Fitting a nanobody to a helix-turn-helix protein

How can a binder cover oily side chains on a set of helices while satisfying the polar groups and exposed backbone around them? That is the problem at this site on a helix-turn-helix domain-containing protein, and our binder is a nanobody. Every structure and outcome here is a model's prediction, not an experimental finding.

The target: MDIRSRSESSRPDLVSLTEAADQFGVSVKTLRRRIADGTIHGYRVGRLIRVDLDELHDRLLVEIPSVR

The starting nanobody: QVQLQESGGGLVQAGGSLRLSCAASGSTSSISASGWYRQAPGKEREFVAAISYGGSTKYADSVKGRFTISRDNAKNTVYLQMNSLKPEDTAVYYCAVASLETLPPPYWGQGTQVTVSS

Folding the sequences together gives this model.
């Protein structure tokens, strides 16, 4: 079992917080809040924090739990 | 509060096309993403397509190349263009919207029936 494979393959599409905020219609402050509370992951690239747009789509709409 | 109204469903022959619309009203300023889901009788609701406020898209594998999601931010409306329809696309289609401000669950519409006959 290769534990590394699930984290290695998803990194290349990182964008700035400003770009992600524009894409999702929120402020950078809101994105920092969602990183801090664990809703999304922030990725450090140099001295900047970036996010994965595909992950944001998944966390918002794609990963809907079973109806109860 | 957000209210969603789906339209554009109906009966269509296999190979045909339909365009679904989902108009959002109410407190729409915080909508970060919109999507379409479907539920066939006896099955769980499944993801079909999503679009972010800025236009980034994602599709279920079963509809890639046949369905296109789009949105008009000025009208708070999202569309699903469904081409090359198959009988297995038969379902009630639901619109949903989500916010990075009020995460989850998303707000749901009441659904529109799409029936694809052979």

Numbering runs sequentially along each chain, not by an antibody scheme. Each mutant is compared with the reference, the best design so far, which is initially the starting nanobody.

Would S32->N in CDR1, with T57->V in CDR2, disrupt binding? Yes, predicted binding is weaker. The binder's S32 rests against target F24 and hydrogen-bonds to its backbone, while binder T57 only grazes the target. Asparagine may fit poorly where serine sits, but the mutant cannot be placed reliably, and neither substitution is tested alone.

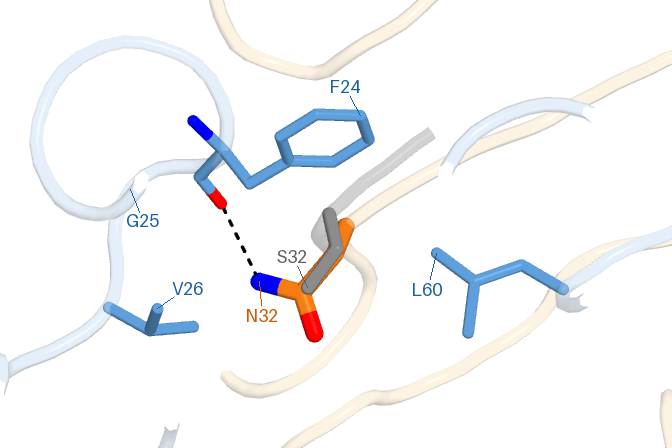
S32->N, with the old side chain gray, the new one orange, and target F24, G25, V26 and L60 blue. Each close-up shows one of several predicted models, with close polar atoms joined by dashes; the text goes by what most predictions agree on, which may be fewer bonds.

Do S29->T in CDR1 and I51->V in CDR2 compromise binding relative to the reference? No, they are predicted to match it. Binder position 29 makes no lasting contact either way, and 51 still just brushes target H57. The reference stays.

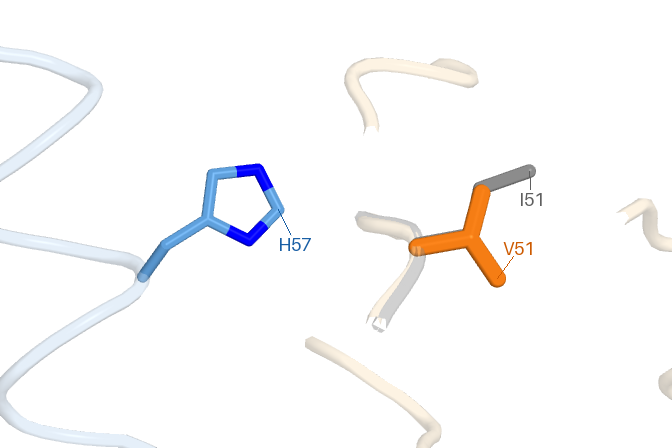
I51->V beside target H57.

Is binding lower or higher after A33->L in CDR1 and A98->V in CDR3? Higher, the model predicts. Alanine at 33 reaches only target L61, whereas leucine also meets F24, H57 and L60. Valine at 98 keeps target L60 but lets go of L61. Fuller coverage of this oily patch plausibly outweighs hydrogen bonds lost from CDR2, though the credit belongs to the pair. Both enter the reference.

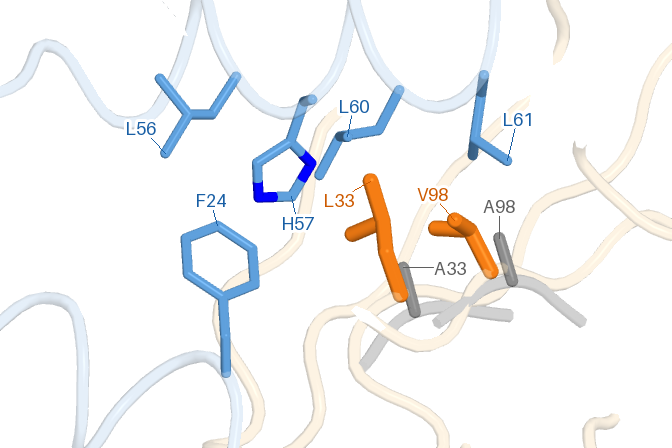
A33->L and A98->V among target F24, H57, L60 and L61.

Would S52->T and G54->A in CDR2, with P105->R in CDR3, disrupt binding? No, they enhance predicted binding. Both CDR2 positions keep their hydrogen bonds to target Q23 and, each with an extra methyl group, now press against it too. Position 105 has no steady contact before or after, and binder L100 and L103 lose some packing. A closer fit around the glutamine may explain the gain. All three are carried forward.

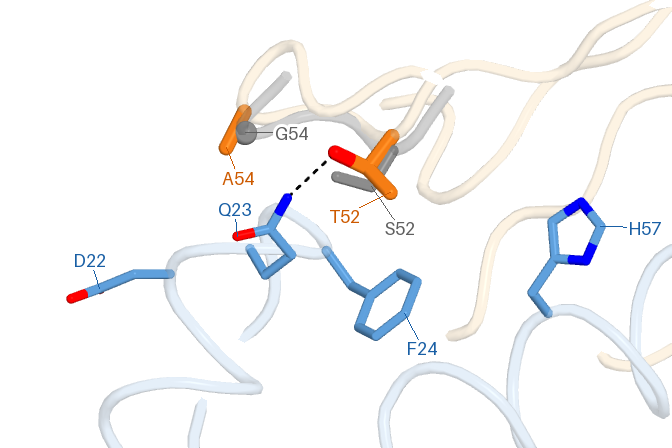
S52->T and G54->A near target Q23, F24 and H57.

Does E101->H in CDR3 compromise binding? No, the prediction is about level. Histidine lies against target V26 as glutamate does, and adds a hydrogen bond to the backbone of target G25. That bond may merely replace one to water. We keep glutamate.

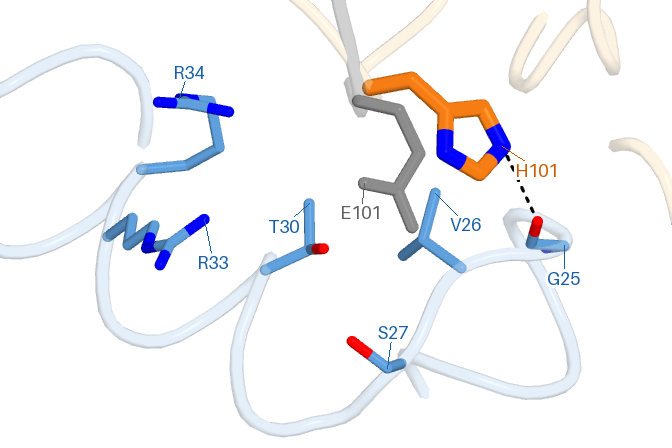
E101->H near target G25, V26 and T30.

Is binding lower or higher after G35->P in CDR1 and Y53->F in CDR2? Neither; it is computed to be essentially the same. Proline makes firmer contact with target L61, and the framework gains some packing, without evident benefit. Phenylalanine keeps tyrosine's contacts with target Q23, F24 and G25, suggesting that the hydroxyl is dispensable. Neither is adopted.

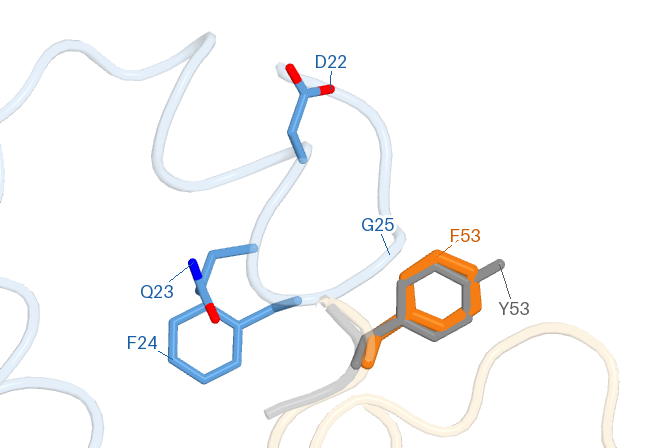
Y53->F beside target Q23, F24 and G25.

Would L33->M, S34->L and T52->E disrupt binding? Yes, modelled binding suffers. In CDR1, methionine still covers the oily patch, while position 34 loses its faint touch on target L61. Glutamate at 52 gives up threonine's hydrogen bond to target Q23 and puts a charge against F24. Partly burying that charge could be costly, although the other substitutions may contribute.

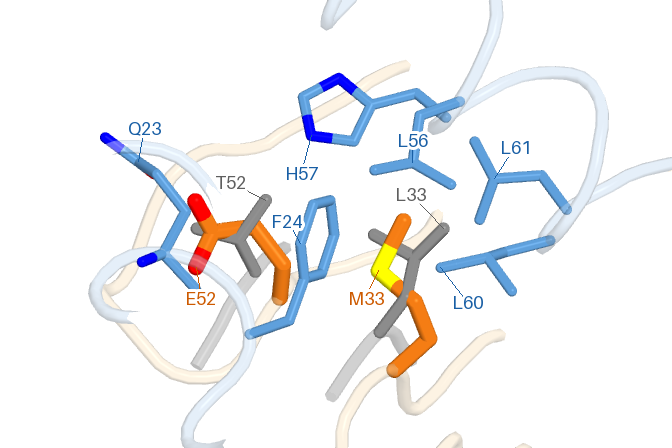
L33->M and T52->E among target Q23, F24, H57 and L61.

Do A50->V, T52->W and L100->W compromise binding? No, they are expected to match the reference, which stays. Valine settles against target L61. Tryptophan at 52 trades the bond to target Q23 for one to the backbone of H57. At 100, tryptophan keeps leucine's contacts and reaches further target residues, including L31 and I40. But the nanobody shifts, and its Y53 loses a backbone bond to target Q23, so gains and losses may cancel.

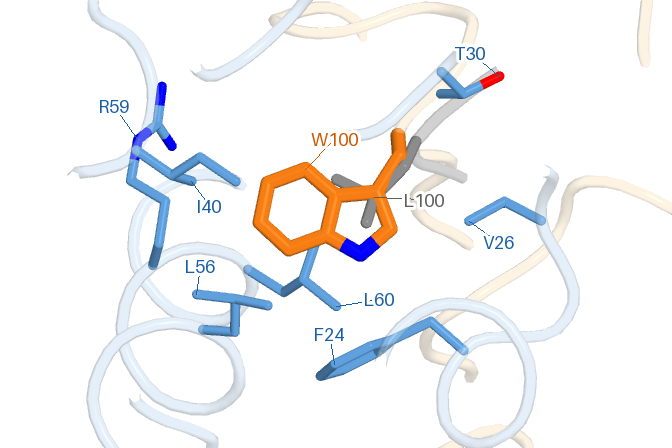
L100->W among target F24, V26, I40 and L60.

Is binding lower or higher after T52->S and P104->S? Essentially the same, by prediction. Serine preserves threonine's hydrogen bond to target Q23 and its packing, so either small hydroxyl side chain seems to serve. In CDR3, position 104 leaves target R34 and T39 at no apparent net cost. The reference is unchanged.

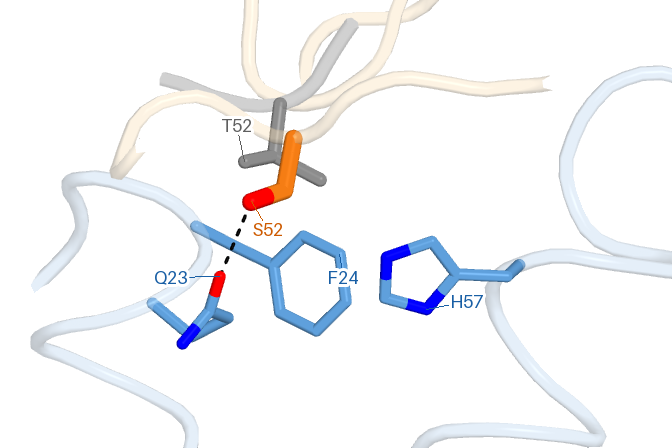
T52->S beside target Q23, F24 and H57.

Would Y53->L disrupt binding? No, it is predicted to enhance it. Leucine retains the backbone bond to target Q23 and the contact with F24, but leaves G25. Elsewhere, binder Y37 and S56 gain hydrogen bonds to the target's D58 backbone and H57, respectively, while binder S30 loses one. Perhaps the smaller side chain lets the whole face seat better. Leucine joins the reference.

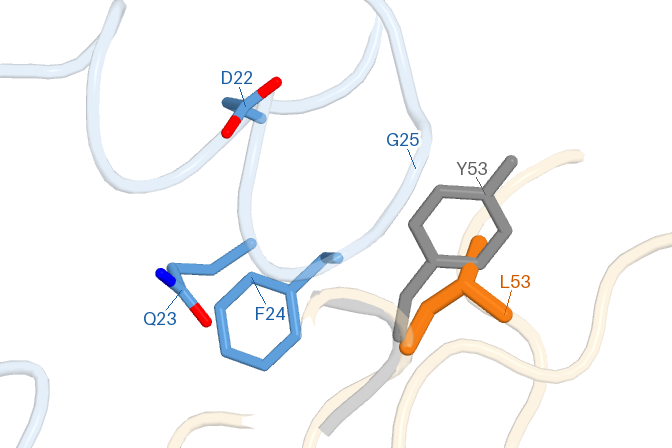
Y53->L beside target Q23, F24 and G25.

Does L100->F compromise binding? Yes, severely, in the prediction. This CDR3 leucine nestles among target F24, R34 and L60, with its backbone hydrogen-bonded to R34. With phenylalanine, no trustworthy arrangement emerges. A rigid ring may suit the space poorly, but size alone is an inadequate explanation, since tryptophan is tolerated alongside other substitutions.

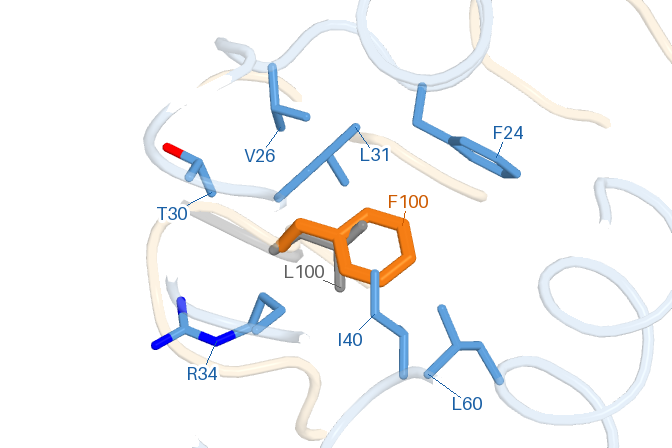
L100->F among target F24, L31, R34 and L60.

Is binding lower or higher after L100->F, E101->D and T102->I? Far lower, as modelled. In the reference, binder E101 touches target V26, and the backbone of binder T102 bonds to target R34. The mutant's contacts are too uncertain to read. Phenylalanine is damaging by itself, so we learn only that its new neighbours fail to rescue it.

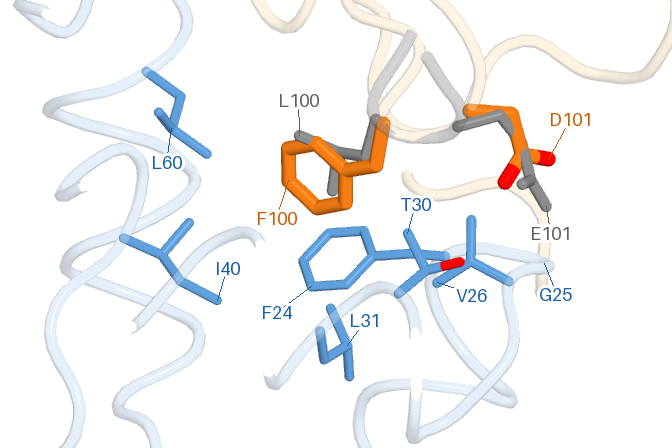
L100->F and E101->D near target F24, V26, T30 and L60.

Would S32->M, S56->Q and P104->T disrupt binding? Yes, predicted binding falls sharply, and the nanobody finds no dependable position. Both serines make hydrogen bonds in the reference, 32 to the target's F24 backbone and 56 to target Q23 and H57, while the proline lies on target R34 and T39. Longer side chains may crowd those bonds, but we cannot single out a culprit.

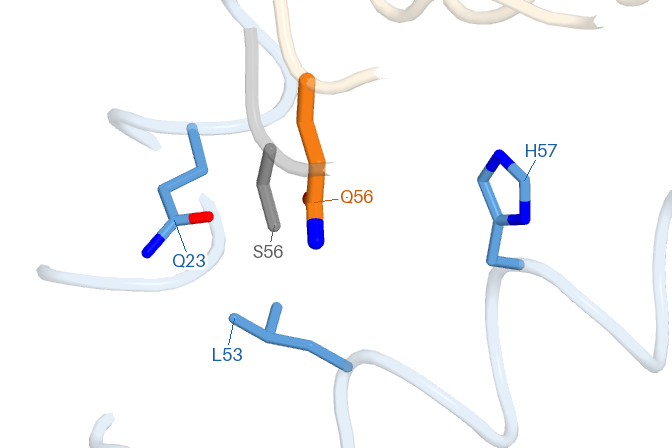
S56->Q near target Q23, L53 and H57.

Does L100->I compromise binding? Yes, the computed loss is large. Isoleucine has leucine's size and oiliness, yet yields no convincing complex. It branches closer to the backbone, which may spoil the fit between target F24, R34 and L60. Shape seems to matter here.

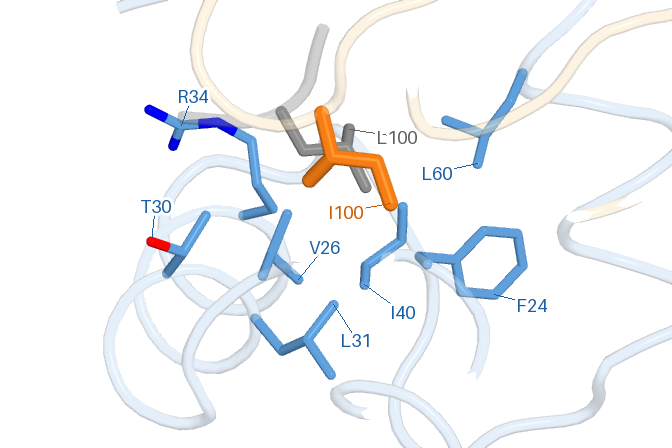
L100->I among target F24, L31, R34 and L60.

Is binding lower or higher after the CDR2 substitutions L53->I and S56->D? Much lower, we predict. Isoleucine still touches target F24 but loses the backbone bond to Q23. Aspartate keeps a hydrogen bond to target H57, but its backbone no longer bonds to Q23 or H57. Binder K58 also loses its salt bridge to target D58. Together, the substitutions appear to loosen this loop's polar network.

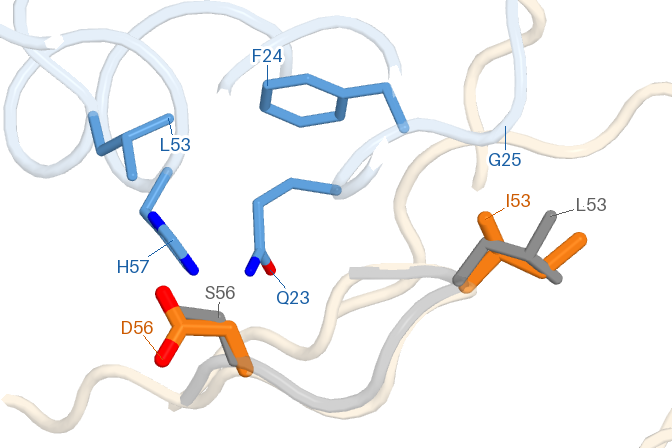
S56->D and L53->I near target Q23, F24 and H57.

Would A50->G in CDR2 disrupt binding? Yes, greatly, according to the model. Alanine's methyl group rests on target H57, whereas glycine only skims target L61. Binder L33 also loses hold of that histidine, and binder Y37 switches its hydrogen bond from the backbone of target D58 to that of L61. A cavity or a more flexible backbone could be responsible.

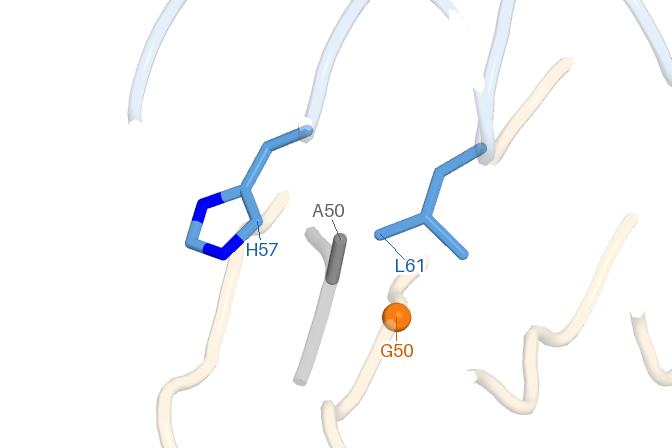
A50->G beside target H57 and L61.

The best design overall carries A33->L, S52->T, Y53->L, G54->A, A98->V and P105->R. It is predicted to bind far better than the start, with moderate confidence in its interface.

Its sequence: QVQLQESGGGLVQAGGSLRLSCAASGSTSSISLSGWYRQAPGKEREFVAAITLAGSTKYADSVKGRFTISRDNAKNTVYLQMNSLKPEDTAVYYCAVVSLETLPRPYWGQGTQVTVSS

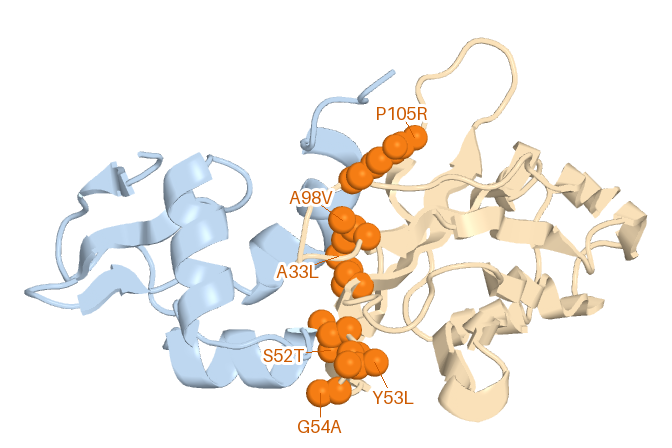
The whole final complex, with the target pale blue, the binder pale orange, and side chains that differ from the start as orange spheres.

So what does this target want? The predictions favor aliphatic side chains over its F24, L60 and L61: leucine at binder position 33 paired with valine at 98, and leucine at 100. Around target Q23 and H57, they favor a compact CDR2 rich in hydrogen bonds, with alanine at 50, threonine or serine at 52, leucine at 53, alanine at 54 and serine at 56. The best model also retains binder S32 against target F24, and binder K58 in salt bridges with target D54 and D58.

The predictions argue against glycine at 50 and phenylalanine or isoleucine at 100. Less certainly, because these come only in combinations, they disfavor larger residues at 32 and 56, acids at 52 and 56, and isoleucine at 53. Extra contacts alone do not ensure better predicted binding.